Design review: a nanobody against an AraC/XylS-type domain from Bacillota

The surface covered by this binder is a mostly helical face of the target, an HTH araC/xylS-type domain-containing protein from Bacillota. Domains of this family typically bind DNA through helix-turn-helix motifs. The covered face mixes greasy and aromatic side chains with several lysines, and the loop near the target's C-terminus lies along one edge. The binder is a nanobody, and it meets this face with all three of its CDR loops and a little of its framework.

Target sequence: MSDIDSLRIKKMIDYIHDHYTERLELAPIAKTAGIGERECLRYFQRMIQISPLQYLIKYRVTKGASMLLDDKTCSVSDVSIRCGFDSPSNFIQTFKRFFKCSPREYRKNDLIKI

Starting nanobody: QVQLVETGGGLVQPGGSLRLSCAASGFLVEYNMMGWARQVPGKGLEWVSYIYLDGGAGYQDSVKGRFTISRDNAKSTVYLQMNSLKPEDTAVYYCATSATLSRDLGEMDSWGQGTQVTVSS

Residues are numbered sequentially along each chain, so nanobody numbers follow no antibody scheme. Structures and outcomes alike are computed: nothing here has been measured in a laboratory, and each effect is judged from how a structure prediction model scores the interface.

In the starting model, the nanobody's Tyr31 in CDR1 lies against target Ile13, Ile48 and Tyr55. From CDR2, Tyr52 reaches target Thr62 and Phe99, while Leu53 sits on target Tyr55 and Lys58. In CDR3, Leu101 rests on target Lys58, Phe98 and Phe99, and Arg103 packs against target Tyr106 and hydrogen-bonds to the backbone of target Asn109. Each trial below is compared with the working design, meaning the best one so far.

Trial 1. The replacement is tyrosine 50 to phenylalanine, in CDR2. The old tyrosine makes only slight contact with target Tyr106 and Asp110. With phenylalanine, the nanobody is predicted to bind more weakly, and the working design stays as it was. Phe50 keeps no steady contact with the target. The two side chains differ only by a hydroxyl, so the loss of that polar group beside polar neighbors may matter, although the old contacts were thin.

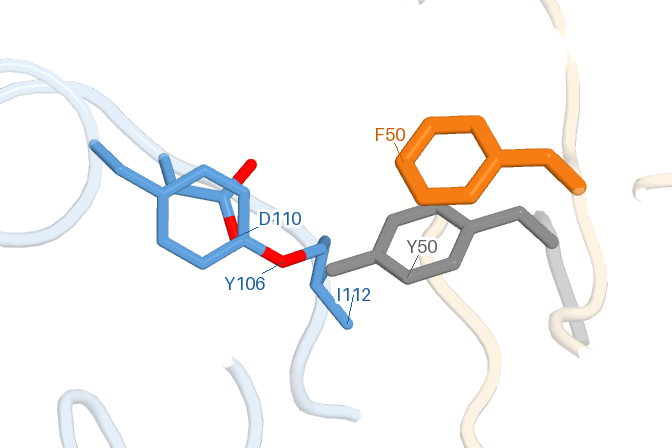
Tyrosine 50 to phenylalanine on the nanobody, with the old side chain in gray, the new one in orange, and target Tyr106, Asp110 and Ile112 in blue. Only one of the repeated predictions is pictured each time, with dashes for its possible hydrogen bonds; some don't hold up in repeat predictions, and the text doesn't count them.

Trial 2. Two replacements arrive together: tyrosine 52 to aspartate in CDR2 and glutamate 107 to aspartate in CDR3. Tyr52 lies on target Thr62 and Phe99, and Glu107 lies against target Lys100. The modelled interaction gets weaker, so neither replacement is kept. Asp52 only grazes Thr62 and loses Phe99, Asp107 has a lighter touch on Lys100, and the backbone of the nanobody's Gly26 gains a hydrogen bond to target Gln49. A small charged group is probably a poor substitute for an aromatic ring against Phe99, but the pair was not separated.

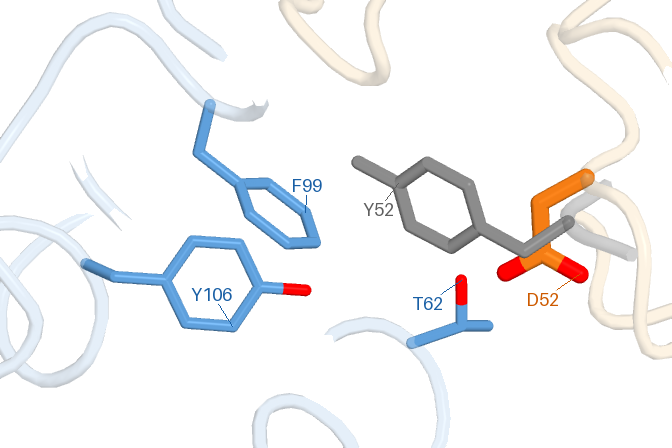
Tyrosine 52 to aspartate on the nanobody, shown with target Thr62, Phe99 and Tyr106.

Trial 3. Glutamate 107 to aspartate returns, now beside alanine 99 to histidine, also in CDR3. Ala99 offers target Lys58 a hydrogen bond from its backbone, and Glu107 again starts against target Lys100. This pair is predicted to bind much more tightly, and both replacements are carried forward. The listed contacts do not explain so large a gain: His99 keeps the same backbone bond and shows no new side-chain contact, while Asp107 touches Lys100 less than glutamate did. Credit cannot be divided between the two.

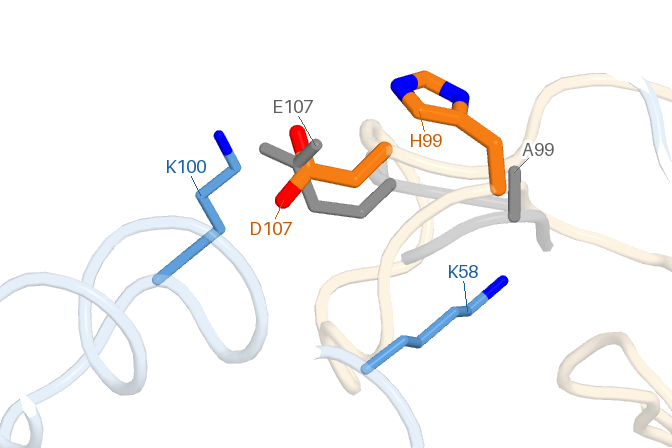
Alanine 99 to histidine and glutamate 107 to aspartate on the nanobody, near target Lys58 and Lys100.

Trial 4. Tyrosine 52 to phenylalanine is tried alone, leaving the ring in place and removing its hydroxyl. The old residue packs on target Thr62 and Phe99. Much weaker binding is predicted, and the replacement is dropped. Phe52 still packs on both target residues, while the nanobody's framework Trp47 loses its contact with target Ile114. The hydroxyl seems to matter, yet the contacts do not show what it does.

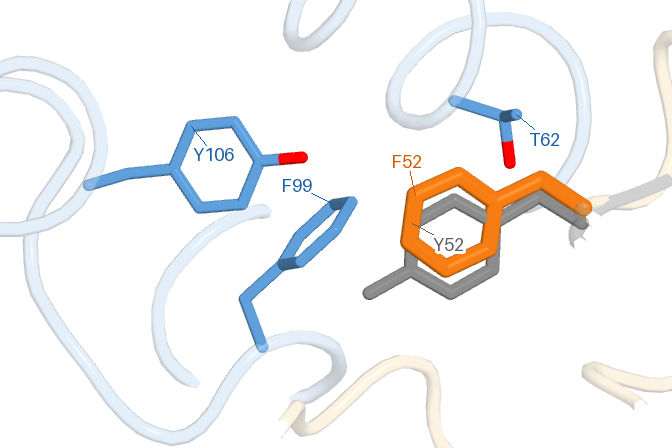
Tyrosine 52 to phenylalanine on the nanobody, with target Thr62, Phe99 and Tyr106.

Trial 5. Tyrosine 52 to valine is combined with leucine 101 to arginine. Tyr52 covers target Thr62 and Phe99. Leu101 packs on target Lys58, Phe98 and Phe99, and its backbone pairs with that of Phe98. The modelled interaction becomes far weaker, and the working design is unchanged. Neither new side chain is placed reliably, so there are no new contacts to interpret. Arginine brings a positive charge to a spot shared with Lys58, a plausible source of trouble, but the valine could be equally to blame.

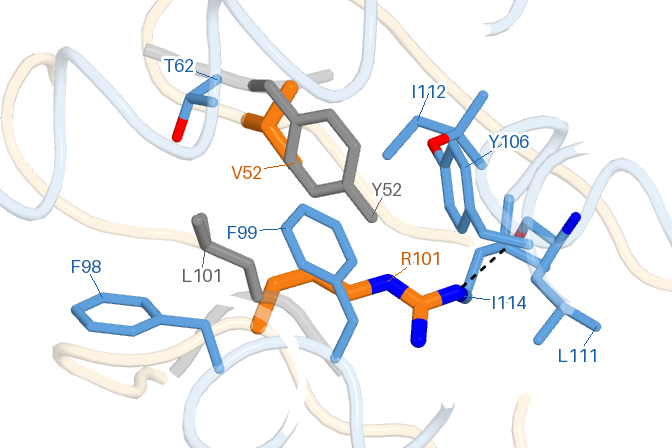
Tyrosine 52 to valine and leucine 101 to arginine on the nanobody, with target Thr62, Phe98, Phe99, Tyr106, Leu111, Ile112 and Ile114.

Trial 6. Three replacements come at once: tyrosine 50 to phenylalanine, leucine 53 to isoleucine, and leucine 101 to lysine. Tyr50 brushes target Tyr106, Leu53 now packs on target Tyr55, Lys58 and Tyr59, and Leu101 holds the same contacts as before. The set is predicted to bind much more weakly and is set aside. The model gives no trustworthy position for any of the three. A lysine facing target Lys58 would be expected to repel it, though the trial does not isolate that effect.

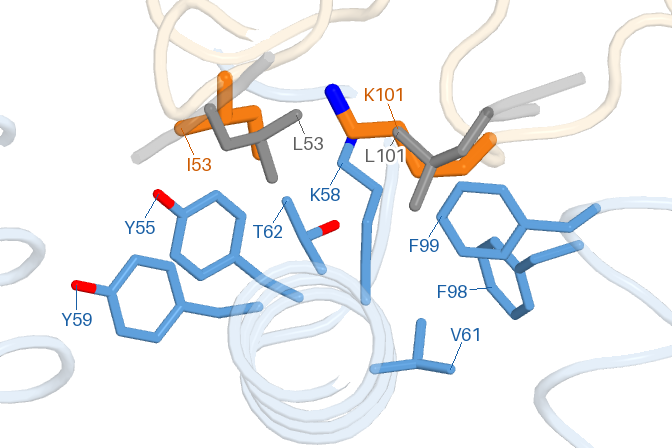
Leucine 53 to isoleucine and leucine 101 to lysine on the nanobody, with target Tyr55, Lys58, Tyr59, Val61, Thr62, Phe98 and Phe99.

Trial 7. Tyrosine 31 to glutamate in CDR1 is paired with leucine 53 to isoleucine. Tyr31 sits against target Ile13, Ile48 and Tyr55, and Leu53 against target Tyr55, Lys58 and Tyr59. A much weaker interaction is modelled, and both replacements are rejected. Again the placement of the new residues cannot be trusted. Glutamate's charge suits neither Ile13 nor Ile48, which is a likely part of the problem, but the isoleucine's share is unknown.

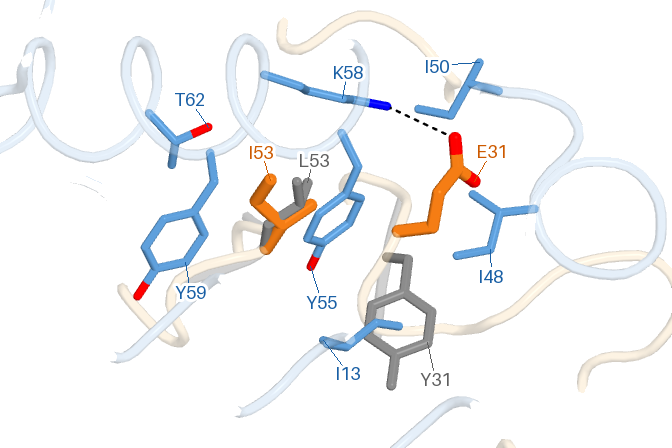
Tyrosine 31 to glutamate and leucine 53 to isoleucine on the nanobody, with target Ile13, Ile48, Ile50, Tyr55, Lys58, Tyr59 and Thr62.

Trial 8. The replacements are leucine 28 to valine in CDR1, with threonine 100 to methionine and arginine 103 to lysine in CDR3. Leu28 packs on target Met47, and Thr100 lightly touches target Phe98 and Lys100. Arg103 packs on target Tyr106, and its side chain hydrogen-bonds to the backbones of target Asn109 and Asp110. The trio is predicted to bind far more weakly, so none is kept. Val28 reaches target Met1 as well as Met47, and Met100 packs on Phe98, but Lys103 only skims Tyr106 and Asp110, and Trp47 loses target Ile114. Lysine keeps the positive charge without arginine's hydrogen bonds, which may account for part of the loss.

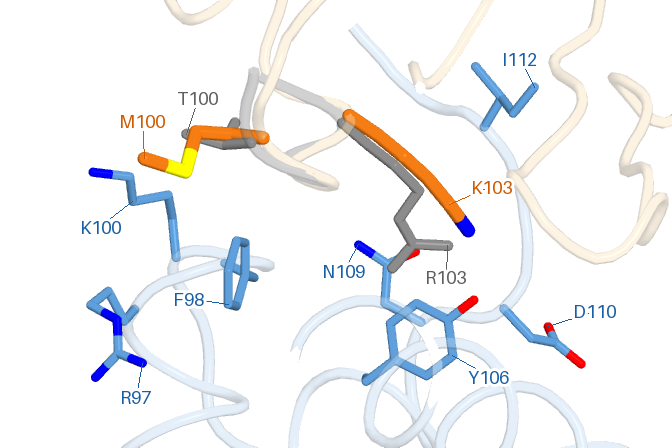
Threonine 100 to methionine and arginine 103 to lysine on the nanobody, with target Arg97, Phe98, Lys100, Tyr106, Asn109, Asp110 and Ile112.

Trial 9. Arginine 103 to alanine is tested by itself. The arginine still packs on target Tyr106 and bonds to the backbones of target Asn109 and Asp110. Its removal is predicted to weaken binding greatly, and the arginine stays. Ala103 has no lasting contact with the target, and Tyr52 gives up target Thr62, while the nanobody's Asp54 gains a hydrogen bond to target Ser66. The simplest inference is that alanine is too short and too plain to replace arginine's packing and hydrogen bonds.

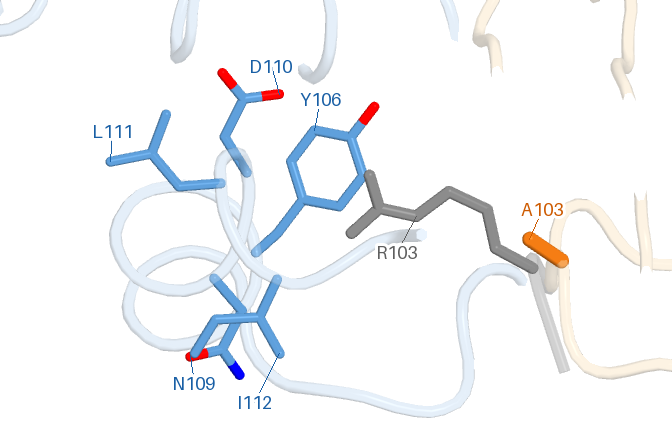
Arginine 103 to alanine on the nanobody, with target Tyr106, Asn109, Asp110, Leu111 and Ile112.

Trial 10. Tyrosine 31 to arginine puts a positive charge in CDR1, where the tyrosine packs on target Ile13, Ile48 and Tyr55. Weaker binding is predicted, and the replacement is not adopted. Arg31 is not short of contacts: it packs on target Ile48 and Ile50, hydrogen-bonds to Gln49 and to the backbone of Ile48, and keeps a backbone bond to Lys58, while Leu28 reaches target Ile9. Even so, a charged group among isoleucines probably pays a cost that these bonds do not repay.

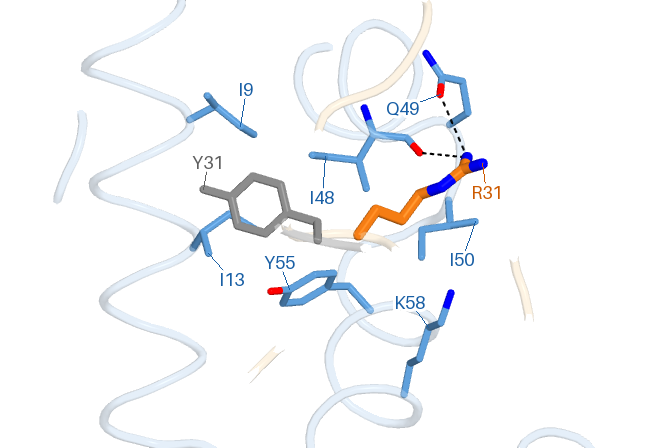
Tyrosine 31 to arginine on the nanobody, with target Ile9, Ile13, Ile48, Gln49, Ile50, Tyr55 and Lys58.

Trial 11. Leucine 53 to methionine swaps one greasy side chain for a longer, more flexible one. Leu53 packs on target Tyr55, Lys58 and Tyr59. The modelled interaction gets much weaker, and leucine is retained. Met53 keeps all three contacts and adds target Thr62, and Arg103 gains packing on target Asp110. Elsewhere, Leu28 loses target Met47 and Trp47 loses target Ile114. Those distant losses hardly seem enough to explain the size of the drop.

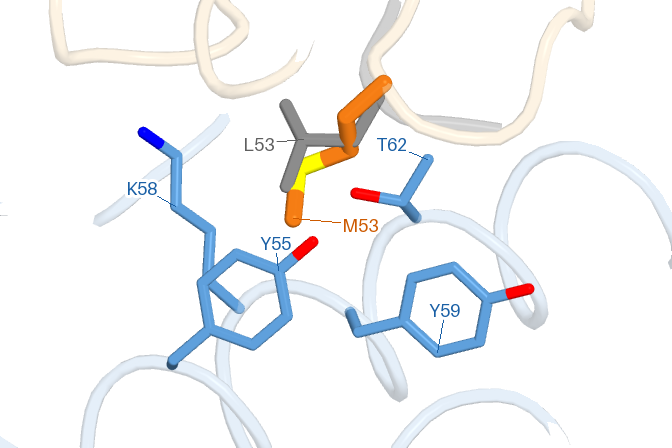
Leucine 53 to methionine on the nanobody, with target Tyr55, Lys58, Tyr59 and Thr62.

Trial 12. Tyrosine 31 to phenylalanine, tyrosine 52 to proline and serine 102 to threonine are made together. Tyr31 and Tyr52 hold the contacts already described. Ser102 packs on target Lys100, and its backbone pairs with that of target Phe98. Far weaker binding is predicted, and all three are discarded. None of the new residues has a dependable modelled position. Proline cannot offer the aromatic surface that tyrosine presents to Phe99, but the result belongs to the set as a whole.

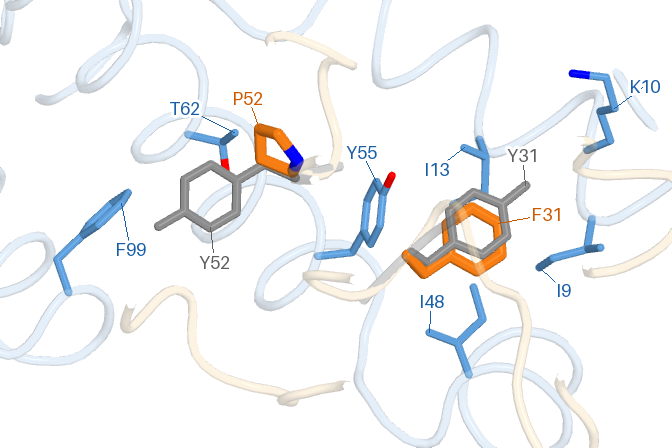
Tyrosine 31 to phenylalanine and tyrosine 52 to proline on the nanobody, with target Ile9, Lys10, Ile13, Ile48, Tyr55, Thr62 and Phe99.

Trial 13. Tyrosine 31 to valine trades the ring for a small nonpolar side chain, against the same target Ile13, Ile48 and Tyr55. The nanobody is predicted to bind more tightly, and Val31 joins the working design. It packs on Ile48 and Tyr55, and its backbone bonds to target Lys58. Nearby, the nanobody's Glu30 forms a salt bridge with target Lys10, Leu28 exchanges target Met47 for Ile9, and Asp54 bonds to target Ser66. A compact greasy residue seems to suit this isoleucine-lined spot, and the new salt bridge may help too.

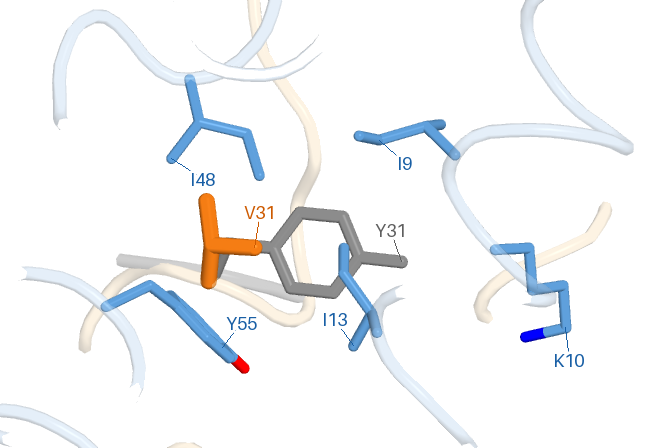
Tyrosine 31 to valine on the nanobody, with target Ile9, Lys10, Ile13, Ile48 and Tyr55.

Trial 14. Leucine 28 to phenylalanine, leucine 101 to asparagine and arginine 103 to leucine form the next set. Leu28 now packs on target Met1, Ile9 and Ile48, Leu101 on target Thr62, Phe98 and Phe99, and Arg103 on target Tyr106 and Leu111. The interaction is modelled as weaker, and the set is refused. Phe28 adds target Met47. Asn101 hydrogen-bonds to Thr62 and keeps its backbone pairing but no longer packs on Phe98, and Leu103 has no steady contact. Leu53 gains Thr62 and Thr100 gains Phe98. Losing greasy cover at 101 and all contact at 103 could outweigh the gains, in proportions the trial cannot settle.

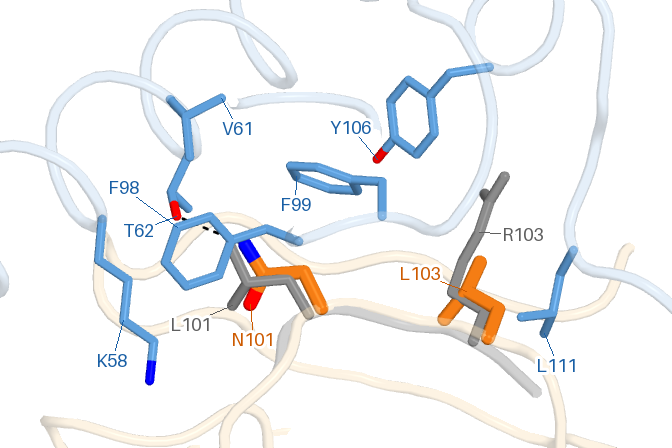
Leucine 101 to asparagine and arginine 103 to leucine on the nanobody, with target Lys58, Val61, Thr62, Phe98, Phe99, Tyr106 and Leu111.

Trial 15. Serine 102 to isoleucine places a bulky greasy side chain where serine packs on target Lys100 and pairs, backbone to backbone, with target Phe98. Binding is predicted to be weaker, and serine remains. Ile102 still packs on Lys100, but the backbone pairing is gone. Glu30 also loses its salt bridge with target Lys10, and Leu101 loses target Thr62, while Arg103 picks up target Ile112. The added bulk may disturb the backbone pairing.

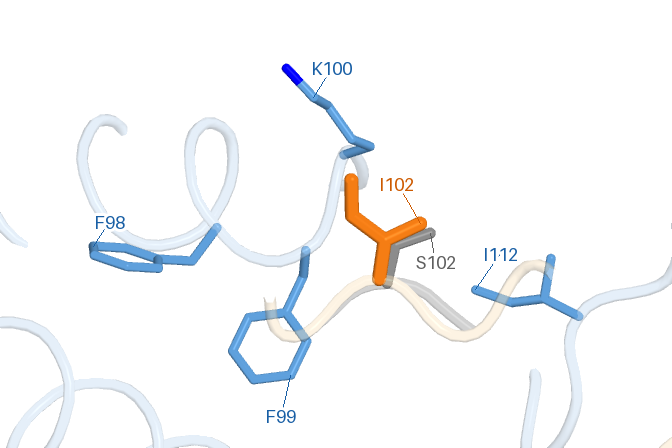
Serine 102 to isoleucine on the nanobody, with target Phe98, Phe99, Lys100 and Ile112.

Trial 16. Aspartate 107 to isoleucine removes a negative charge that only lightly touches target Lys100. The predicted strength is essentially unchanged, and aspartate stays in the working design. Ile107 packs on Lys100 more fully, while Asp54 loses its bond to target Ser66. Better packing and a lost charge may roughly cancel.

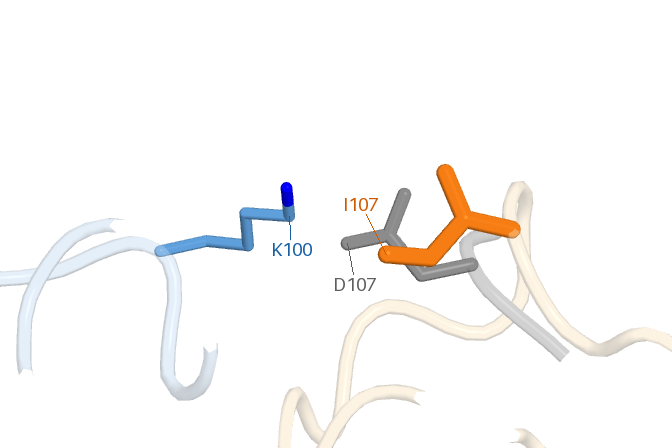
Aspartate 107 to isoleucine on the nanobody, beside target Lys100.

Trial 17. Asparagine 32 to arginine in CDR1 is joined by glycine 56 to histidine and glycine 58 to isoleucine in CDR2. Asn32 barely meets target Lys58, and neither glycine has a steady contact. The trio is predicted to bind more tightly, and all three are carried forward. His56 packs on target Thr62, Ala65, Ser66 and Lys113 and hydrogen-bonds to Tyr106. Ile58 packs on target Leu111, and Arg32 just grazes Gln49. Leu28 loses Ile48, Tyr52 loses Thr62, and Asp54 loses Ser66. Filling space the glycines left empty is the likeliest gain, although the three were never tested apart.

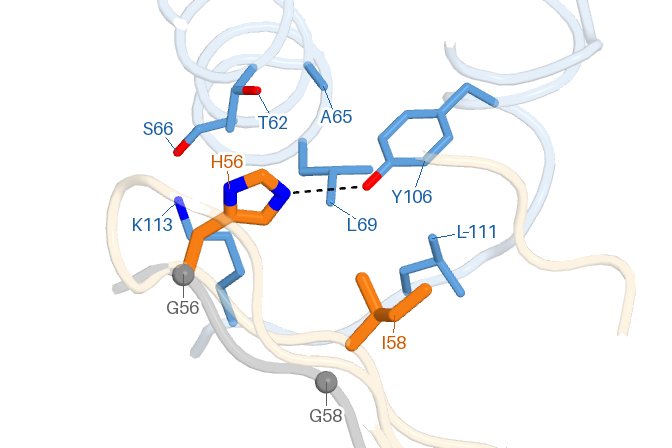
Glycine 56 to histidine and glycine 58 to isoleucine on the nanobody, with target Thr62, Ala65, Ser66, Leu69, Tyr106, Leu111 and Lys113.

Trial 18. Tyrosine 52 to histidine and leucine 101 to serine are made together. Tyr52 now packs on target Phe99, and Leu101 on target Lys58, Phe98 and Phe99, with its backbone pairing intact. The modelled interaction weakens, and neither is taken up. His52 packs on Thr62 and Phe99 and bonds to Tyr106, whereas Ser101 keeps the pairing and Phe99 but loses Lys58 and Phe98. Leu53 gains Thr62, Thr100 gains Lys100, and Ile58 loses Leu111. Serine is small and polar, so lost greasy contact at 101 is a reasonable suspect.

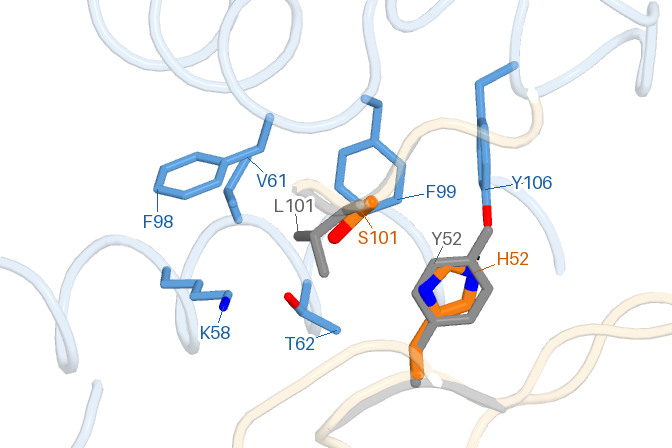
Tyrosine 52 to histidine and leucine 101 to serine on the nanobody, with target Lys58, Val61, Thr62, Phe98, Phe99 and Tyr106.

The best design is therefore the one reached in trial 17. It differs from the start by Val31, Arg32, His56, Ile58, His99 and Asp107, and it is predicted to bind much more tightly than the starting nanobody, through an interface modelled with confidence.

Final nanobody: QVQLVETGGGLVQPGGSLRLSCAASGFLVEVRMMGWARQVPGKGLEWVSYIYLDGHAIYQDSVKGRFTISRDNAKSTVYLQMNSLKPEDTAVYYCATSHTLSRDLGDMDSWGQGTQVTVSS

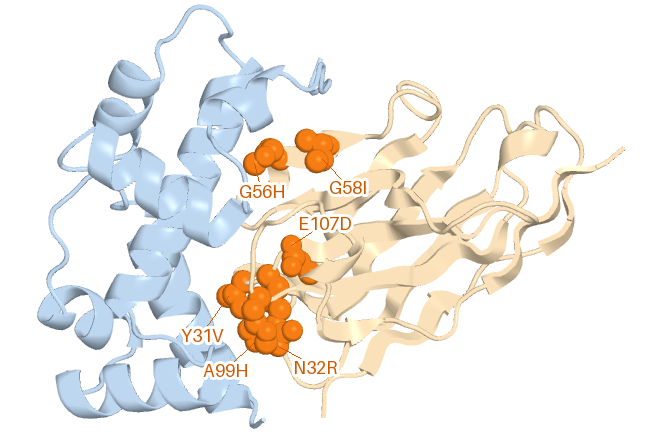
The whole final complex, with the target in pale blue, the nanobody in pale orange, and the side chains that differ from the start as orange spheres.

What this target wants, as far as the predictions go, is a greasy and aromatic core with polar anchors around it. At nanobody position 52 they favor tyrosine, facing target Phe99: losing only the hydroxyl is costly, and the other substitutes fared worse in combinations. Position 53 favors leucine, since methionine alone is much worse; isoleucine failed only in company. Position 101 favors leucine against target Phe98 and Phe99. Arginine, lysine, asparagine and serine all did worse there, though always alongside other replacements.

Arginine is favored at 103, near target Tyr106 and the C-terminal loop. Alanine alone is much worse, and lysine and leucine appeared only in weaker sets. Serine at 102 goes with backbone pairing to target Phe98, and isoleucine there is best avoided. Tyrosine is preferred to phenylalanine at 50. At 31, a small nonpolar valine suits target Ile48 and Tyr55; arginine does worse, and glutamate fell in a failed pair.

Histidine at 56 and isoleucine at 58 look useful for reaching target residues that glycine leaves untouched, but their gain is shared with Arg32. The large gain with His99 and Asp107 is likewise shared and unexplained; Asp107 itself can become isoleucine with little predicted change. Above all, the predictions advise against putting charge into the greasy center, and against assuming that more contacts mean tighter binding: Met53 and Arg31 both added contacts and were still predicted to be worse.